Mutational analysis of a nanobody designed against a methyltransferase domain-containing protein

The target is a methyltransferase domain-containing protein from Desulfolutivibrio sulfoxidireducens.

Target sequence: MHFLTFDEYLGQIAASGRAYWKKSASERWEYLAAAMGMAQVYMPESLLEIGSAGLKCSRDSICIDTNRDFPAEVYHDICEVPWPFKDKEFDMVLALQVFEHLKGHQRESFQEVKRVSKSFILSIPYKWKRDPGNCHNNLSESDLYAWTGMHPNCMAIVGHPRRLRLVARYAFE

Starting nanobody, numbered sequentially along the chain like the target: EVQLVESGGGLVQTGDSLRLSCAASGSGKRIGKMAWFRQAPGKQRELVARVSPDGSTSYADFAKVRFTISRDTAKQTVYLQMSSLRPEDTAVYYCAVVRGLDGYWGQGTQVTVSS

Predicted structure:
């Protein structure tokens, strides 16, 4: 499994032609790099990336997305279960800045993560101050527990103090 | 907790060989996958080679010909035999192991290859 370097990541952003990704590149890299670093020690051989929007952590991964404007190997809404994968098909699933958007479906989607994989890394905005009802507002470890029913086996808090991200790993086998 | 003890690094000349060693100690669960990574100055850490409990191996493209990973399961030790070393192989070499559900990094051993 080849995880992208910063230069390869910048190459993806340039190829996308999306100006707002260029402006947020360094901020996004902070949680991507943390997730990749957390993943590397486990030497995964198969990887599912959820909702990458064409910004992959690995060129060797399978991507799943709902938006057909983004390149992906599989188009499927992860709120709709079952997912089109076999039990334990992946060594690892990545869902970076995704689960906060699943609006009431987080627990059901997490059960599918457990079905299709041996381990999982997610990231969320951490303790951001937003309007009530905004999916980014005030997320913390208690939200992760509400969604997963589990404690992560490791986690890291990264990024600028006003825009922290929590990156957490869960192991099932 | 796992303790990783790396050895075998040093200063060598182009064309030399080195053998890196990493012993995993601590009571408890069996060691799963074991690997060597490296980090050159200003570069990101990259996989060099991996060995699974069943003995299967995988190598980065730069390592396939010149490097050999092996393990001694009884000693819970992983080795990296490096041959035909080049200046671009200069890096800190890290051992990595998975034990149970957790991953561990060694402290690293410096390899410096002079021209």
């Amino acid at each position: 499994m080849h995880f992208l370097t910063f230069d390869e990541y910048l190459g993806q952003i340039a190829a996308s032609g999306r100006a707002y990704w260029k402006k947020s590149a360094s901020e996004r890299w902070e949680y991507l790099a943390a997730a990749m670093g957390m993943a590397q020690v486990y030497m995964p051989e198969s990887l599912l990336e959820i909702g990458s929007a064409g910004l992959k952590c690995s060129r060797d991964s399978i991507c799943i997305d709902t938006n057909r404007d983004f390149p992906a190997e599989v188009y499927h809404d992860i709120c709709e279960v079952p997912w089109p994968f076999k039990d334990k098909e992946f060594d690892m699933v990545l869902a970076l800045q995704v689960f906060e958007h699943l609006k009431g479906h987080q627990r059901e989607s997490f059960q599918e993560v457990k079905r299709v994989s041996k381990s999982f890394i997610l990231s969320i905005p951490y303790k951001w101050k937003r309007d009530p009802g905004n999916c980014h507002n005030n997320l913390s470890e208690s939200d992760l527990y509400a969604w997963t029913g589990m404690h992560p086996n490791c986690m890291a808090i990264v990024g600028h103090p006003r825009r922290l991200r929590l990156v957490a790993r869960y192991a099932f086998e | 907790e796992v303790q990783l003890v790396e050895s075998g690094g040093g200063l060598v000349q182009t064309g030399d060989s080195l053998r890196l060693s990493c012993a995993a100690s601590g009571s408890g669960k069996r060691i799963g996958k074991m690997a060597w990574f490296r980090q050159a100055p200003g570069k990101q850490r990259e996989l060099v080679a991996r060995v699974s409990p069943d003995g299967s191996t995988s190598y980065a493209d730069f390592a396939k010909v010149r490097f050999t990973i092996s393990r001694d399961t009884a000693k819970q030790t992983v080795y990296l035999q490096m041959s035909s070393l080049r200046p671009e192989d200069t890096a800190v070499y890290y051992c990595a192991v998975v034990r149970g559900l957790d991953g561990y990094w060694g402290q690293g051993t410096q390899v410096t290859v002079s021209s």

All structures and binding outcomes described here come from prediction, and none has been measured.

1. A35S+G103V is predicted to bind far worse than its parent, the best design so far, which here is the starting nanobody. In the parent, Ala35 of CDR1 rests against target Met43, and Gly103 of CDR3 hydrogen-bonds through its backbone to target Tyr42. The variant has no reliable bound structure. A hydroxyl may be unwelcome beside the methionine, or a branched side chain may disturb the backbone at 103, but the two cannot be separated. Neither mutation is kept.

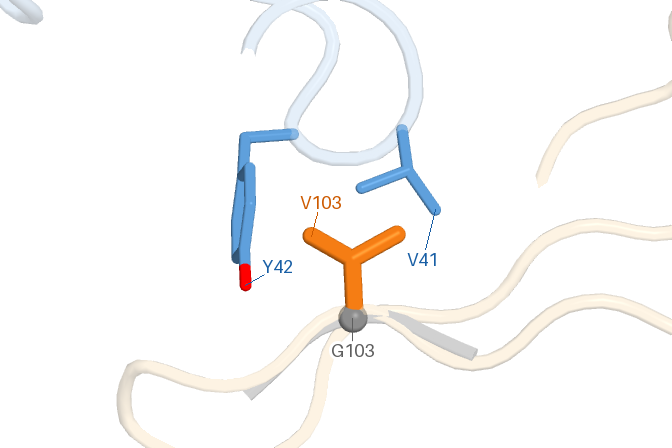
G103V near target Val41 and Tyr42, with the variant laid onto the parent's pose, the old side chain gray, the new one orange and target residues blue. Only one of the repeated predictions is pictured each time, with dashes for its possible hydrogen bonds; some don't hold up in repeat predictions, and the text doesn't count them.

2. K33R, in CDR1, is expected to reduce affinity. Lys33 lies against target Met43, hydrogen-bonds to its backbone and forms a salt bridge with target Glu45. Arginine preserves all of this, packs against Glu45 and reaches target Asp91 with a further salt bridge. The contacts therefore do not explain the loss, although the broader guanidinium group may fit less comfortably than an amine. Lysine stays.

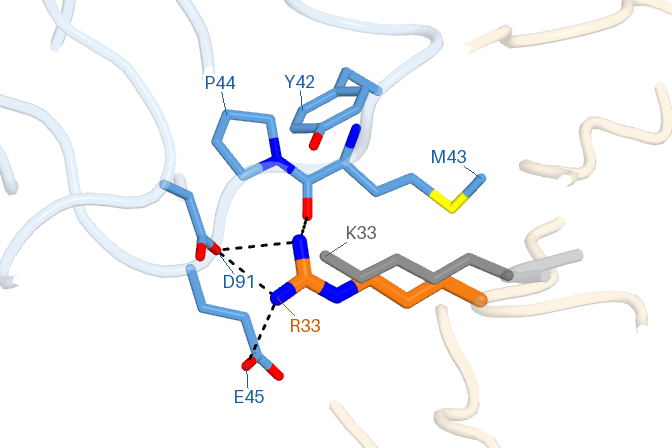
K33R beside target Met43, Glu45 and Asp91.

3. With R50Y, in CDR2, the modelled interaction gets stronger. Arg50 contacts target Met43 and pairs with the charge of Glu45, whereas tyrosine lies against both residues and hydrogen-bonds to Glu45. In the nanobody framework, Trp105 gains contact with target Gln40, while Arg45 loses its backbone hydrogen bond to that residue. A ring that covers nonpolar surface while offering a hydroxyl to the carboxylate plausibly makes up for the salt bridge. This variant becomes the parent.

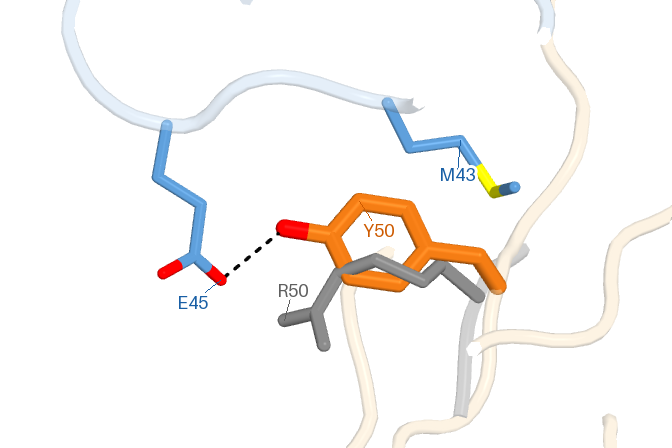
R50Y with target Met43 and Glu45.

4. Y50I+L101V is predicted to bind worse. Isoleucine at 50 still meets target Met43 but gives up both the packing and the hydrogen bond with Glu45. In CDR3, Leu101 lies against target Ala171 and Glu173 and makes a backbone hydrogen bond to Arg169; the shorter valine keeps the bond and the Ala171 contact but no longer reaches Glu173. Nanobody Trp105 also leaves target Gln40. Lost coverage at either site could account for the decline, and the parent is retained.

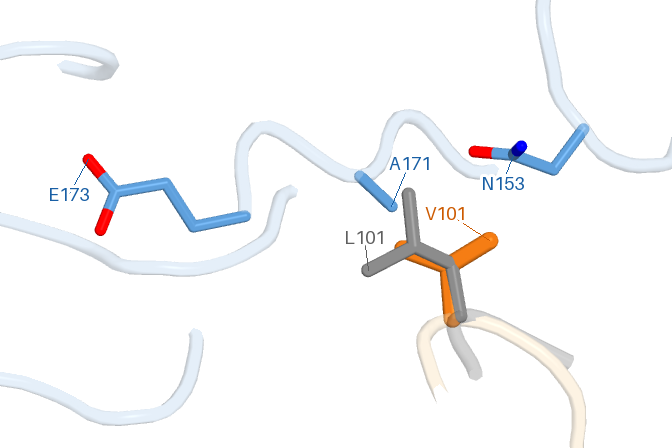
L101V near target Asn153, Ala171 and Glu173.

5. The CDR3 pair V98S+L101G is expected to reduce affinity sharply. Val98 sits against target Tyr42, whereas serine only grazes the stretch from Val41 to Met43. Glycine at 101 retains the backbone bond to target Arg169 but has no side chain to lay against Ala171 and Glu173, and nanobody Trp105 again loses target Gln40. The result suggests that this loop needs nonpolar packing as well as backbone bonding. Both mutations are discarded.

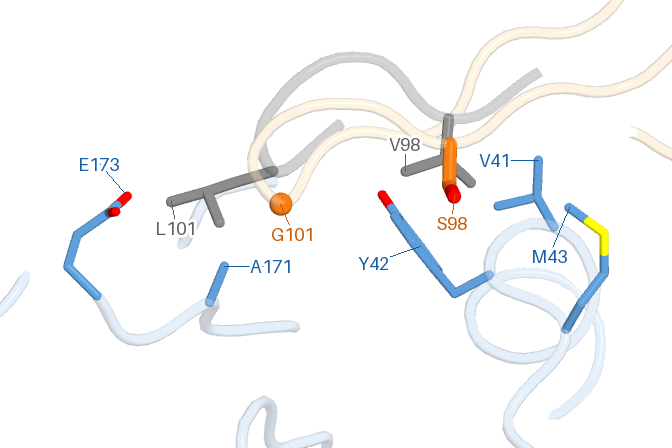
V98S and L101G with target Val41, Tyr42, Met43, Ala171 and Glu173.

6. A35G+Y50W is expected to enhance affinity. Removing the methyl group at 35 leaves only a marginal contact with target Met43. Tryptophan at 50 covers Met43 and Glu45 as tyrosine did, though without the hydrogen bond, and nanobody Arg45 recovers its backbone bond to target Gln40. Glycine may give Met43 more room, or the larger ring may bury it better; this variant cannot distinguish the two. Both mutations pass into the new parent.

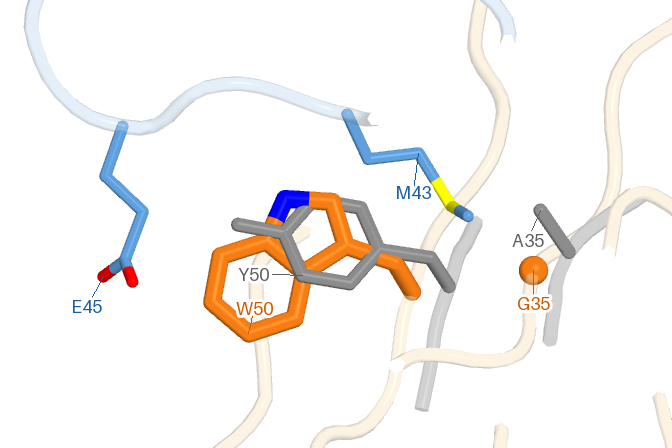
A35G and Y50W around target Met43 and Glu45.

7. The modelled interaction gets much weaker with D102L+Y104F. Both CDR3 residues are peripheral in the parent, where Asp102 just brushes target Tyr42 and Tyr104 brushes Val41. No dependable pose emerges for the variant, and such slight contacts do not explain so large a loss. The carboxylate or the hydroxyl may help to shape the loop or keep it solvated. The parent is unchanged.

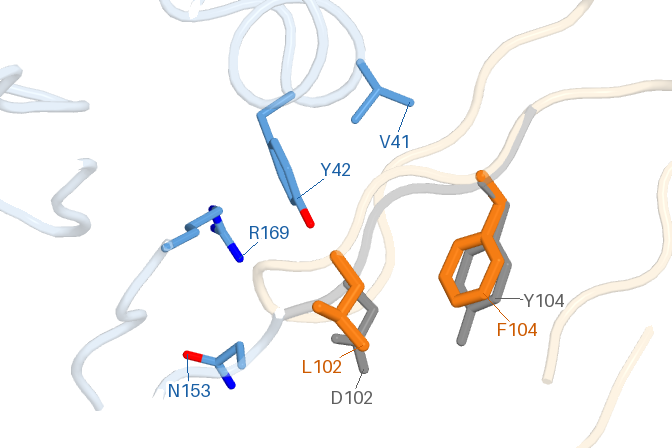
D102L and Y104F, laid onto the parent's pose, near target Val41, Tyr42, Asn153 and Arg169.

8. G35R+V98W is predicted to bind much worse. It puts large side chains where the parent has a glycine at the edge of target Met43 and a compact valine against Tyr42, and the variant cannot be placed on the target with confidence. Crowding around these adjacent target residues is a reasonable inference, though either mutation could be responsible. Neither is carried forward.

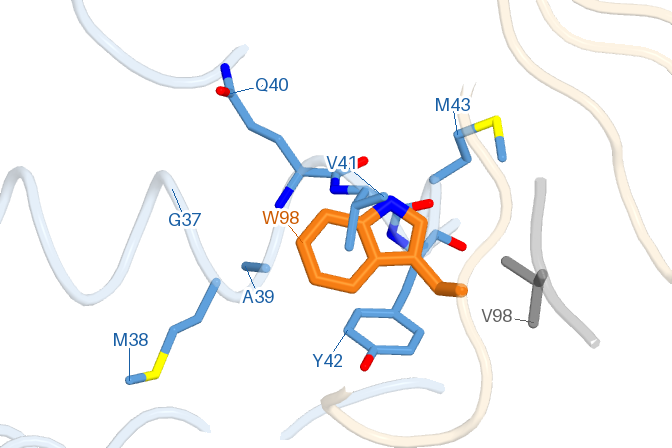
V98W, laid onto the parent's pose, alongside the target segment from Gly37 to Met43.

9. For L101F+Y104T, a large drop in affinity is expected. In this parent, Leu101 contacts target Ala171 and bonds through its backbone to Arg169, while Tyr104 lies at the margin of Val41. The variant's binding mode is unresolved. Phenylalanine adds bulk at a contact site, and threonine removes an aromatic ring that may support CDR3, so there are plausible causes at both positions. The pair is dropped.

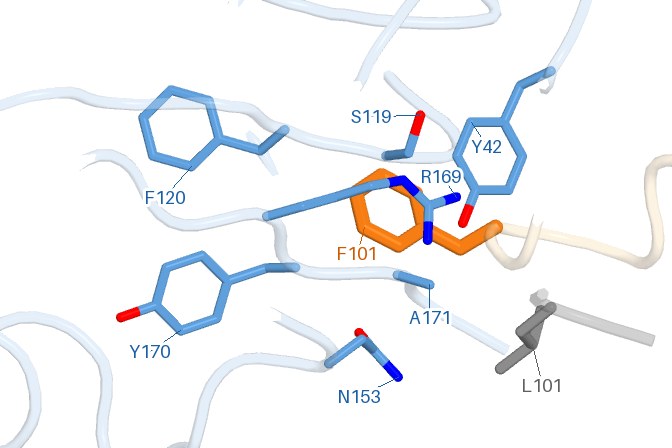
L101F, laid onto the parent's pose, among target residues including Tyr42, Asn153, Arg169 and Ala171.

10. K33F alone makes the modelled interaction far weaker. In the current parent, Lys33 hydrogen-bonds to the backbone of target Met43, packs against Met43 and Glu45, and forms salt bridges with Glu45 and Asp91. Phenylalanine can supply neither the charge nor the hydrogen bond. The nanobody adopts a different pose, with the ring against target Gly37 and Val41, which suggests that lysine helps to fix the binding orientation. Lys33 is retained.

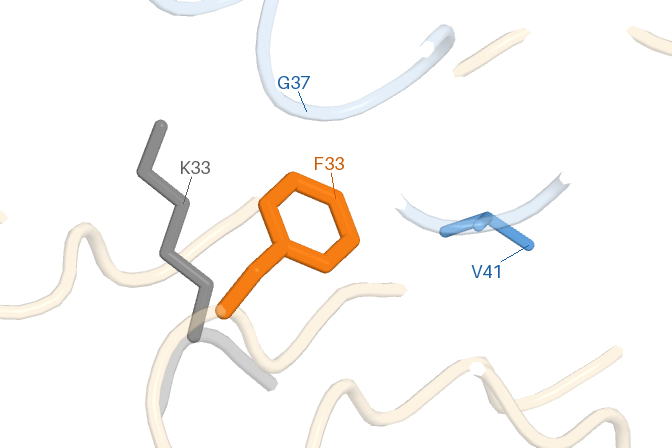
K33F with target Gly37 and Val41, the parent laid onto the variant's pose.

11. G35D+L101T is predicted to bind far worse. Aspartate brings a negative charge to a position bordering target Met43, and threonine replaces the leucine on target Ala171 with a shorter, more polar group. Burying either could carry a desolvation cost, but with no trustworthy structure for the variant this remains conjecture. The parent stands.

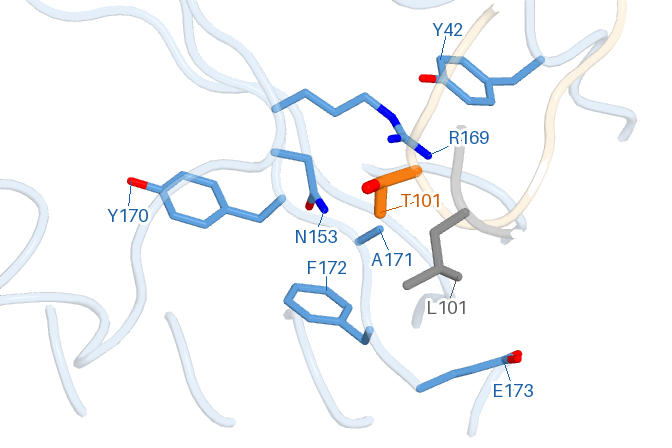
L101T, laid onto the parent's pose, near target Tyr42, Asn153, Arg169, Ala171 and Glu173.

12. R30S+W50R is predicted to bind better. Position 30, in CDR1, makes no persistent target contact as either arginine or serine. Arginine at 50 keeps the packing that tryptophan made on target Met43 and Glu45 and restores the salt bridge to Glu45, while framework Leu47 comes into contact with Met43. Tyrosine was favored over arginine in variant 3, so the best choice at 50 may depend on its surroundings, which now include Gly35. An indirect contribution from Ser30 is also possible. The variant becomes the parent.

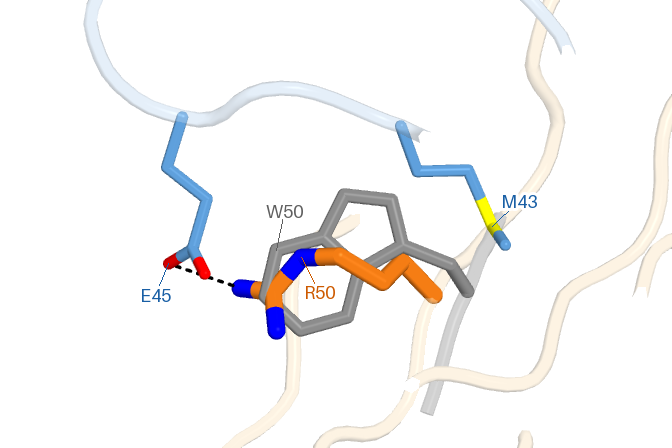
W50R against target Met43 and Glu45.

13. L101F+D102G leaves predicted affinity about the same. Phenylalanine keeps leucine's contacts with target Arg169, Ala171 and Glu173, extends to Phe172, and adds backbone hydrogen bonds to Tyr42 and Asn153. Position 102 remains peripheral, with glycine only skimming Tyr42. The added contacts bring no net gain, but they show that a ring can be modelled at 101. This casts suspicion on Y104T in variant 9, although the parents differ. Neither mutation is adopted.

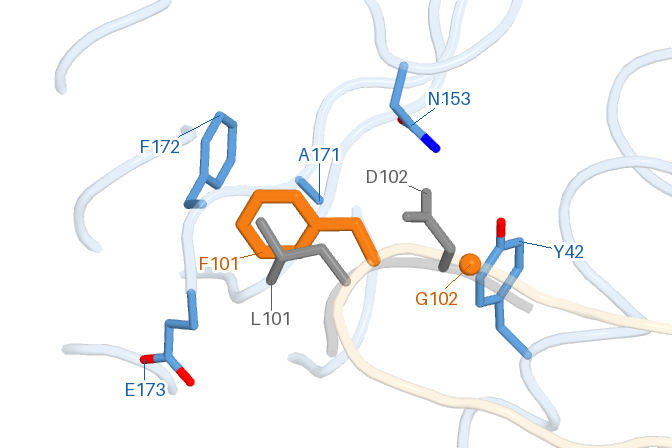
L101F and D102G with target Tyr42, Asn153, Ala171, Phe172 and Glu173.

14. K33Q+G103Y is expected to reduce affinity greatly. Glutamine can donate hydrogen bonds but cannot reproduce the salt bridges from Lys33 to target Glu45 and Asp91. Tyrosine adds a large ring where the backbone of Gly103 bonds to target Tyr42. The variant settles into no convincing pose, and either change could be the cause. Both are rejected.

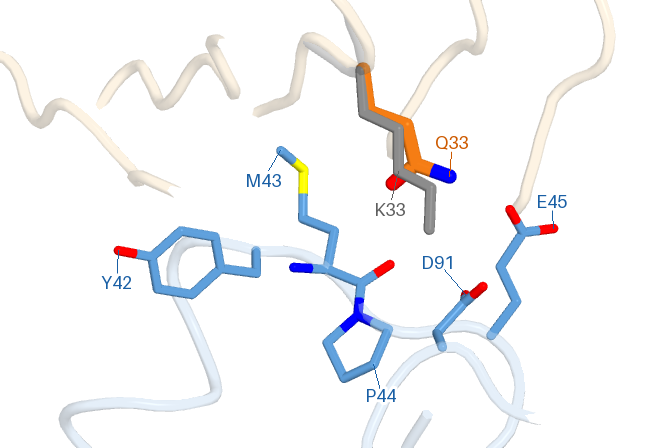
K33Q, laid onto the parent's pose, near target Met43, Glu45 and Asp91.

15. With L101V+G103R, the modelled interaction gets much weaker. Valine at 101 touches target Asn153 and Ala171 but loses Glu173, and its backbone bonds to Tyr42 instead of Arg169. Arginine at 103 lies along target Val41 and Tyr42 without glycine's backbone bond. Nanobody Ala96 and Trp105 lose contact with target Met43 and Gln40 respectively, while nanobody Ser52 gains a hydrogen bond to Glu45. Since valine kept the Arg169 bond in variant 4, the side chain at 103 may be what unsettles the loop. The parent is kept.

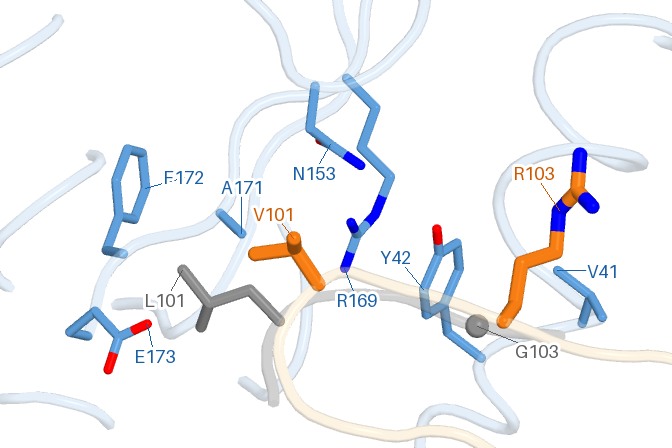
L101V and G103R among target Val41, Tyr42, Asn153, Arg169, Ala171 and Glu173.

16. G35R+D102L is predicted to bind far worse. In the parent, Gly35 makes only glancing contact with target Met43, as does Asp102 with Tyr42 and Asn153, and the variant yields no reliable complex. Each mutation has already appeared in a heavily disfavored pair, but neither has been tested alone. Arginine may crowd Met43, while any problem at 102 seems more likely to lie with leucine itself, given that glycine was tolerated there. Neither is retained.

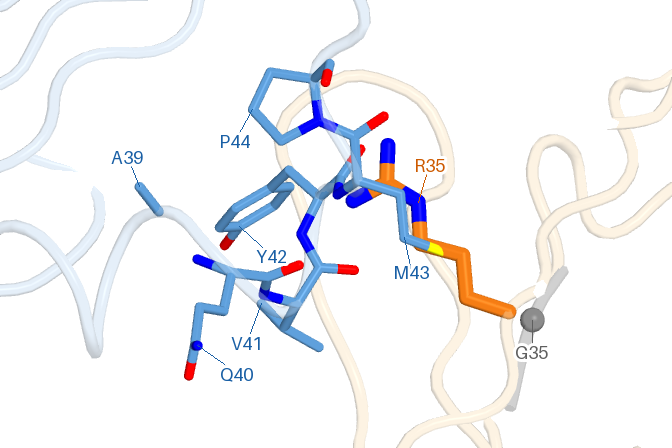
G35R, laid onto the parent's pose, beside the target segment from Ala39 to Pro44.

17. R50S+L101F produces no clear change in predicted affinity. Serine at 50 still touches target Met43 but loses the packing and salt bridge with Glu45, and nanobody Lys33 loses its bridge to target Asp91. Phenylalanine at 101 again covers target Ala171 and Glu173 and makes backbone bonds to Tyr42, Asn153 and Arg169. Gains at one site may offset losses at the other, or both changes may be nearly neutral. The parent remains in place.

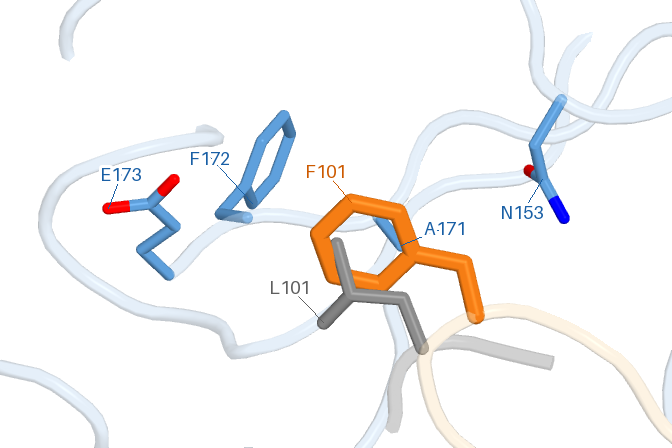
L101F with target Asn153, Ala171, Phe172 and Glu173.

The best design overall is variant 12. It has a confidently modelled interface and is predicted to bind far better than the starting nanobody. Because position 50 returns to arginine, its net mutations are only R30S+A35G. Neither new residue makes substantial contact with the target, so the benefit is probably indirect, and their separate contributions are unknown.

Final sequence: EVQLVESGGGLVQTGDSLRLSCAASGSGKSIGKMGWFRQAPGKQRELVARVSPDGSTSYADFAKVRFTISRDTAKQTVYLQMSSLRPEDTAVYYCAVVRGLDGYWGQGTQVTVSS

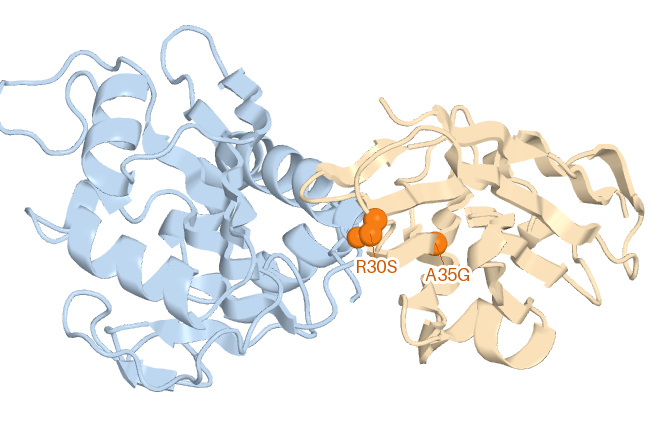
The final complex, with the target pale blue, the nanobody pale orange and side chains that differ from the start as orange spheres.

The predictions favor a binder that encloses the target segment from Gln40 to Glu45. Target Met43 is central, surrounded by nanobody Lys33, Phe37, Leu47, Arg50 and Ala96. Position 33 is best as lysine, which bonds to the Met43 backbone and pairs with target Glu45 and Asp91; even arginine is predicted to do worse. Position 50 is more permissive: arginine, tyrosine and tryptophan all reach Met43 and Glu45 in improved designs, and serine is tolerated alongside Phe101.

In CDR3, the models favor a compact nonpolar residue at 98 against target Tyr42, glycine at 103 for its backbone bond to Tyr42, and leucine or phenylalanine at 101 to cover target Ala171 and Glu173 while the backbone engages Arg169. The framework completes the interface, with Phe37, Arg45 and Trp105 at target Gln40, Trp105 also at Val41, and Gln44 at Thr5 and Phe6, although these positions are not varied.

The predictions argue against losing the charge at 33, placing polar or charged side chains at 35, shortening residue 101, adding a side chain at 103, introducing leucine at 102, or replacing Val98 or Tyr104. Apart from the evidence at 33, these cautions rest on paired mutations and are correspondingly less certain.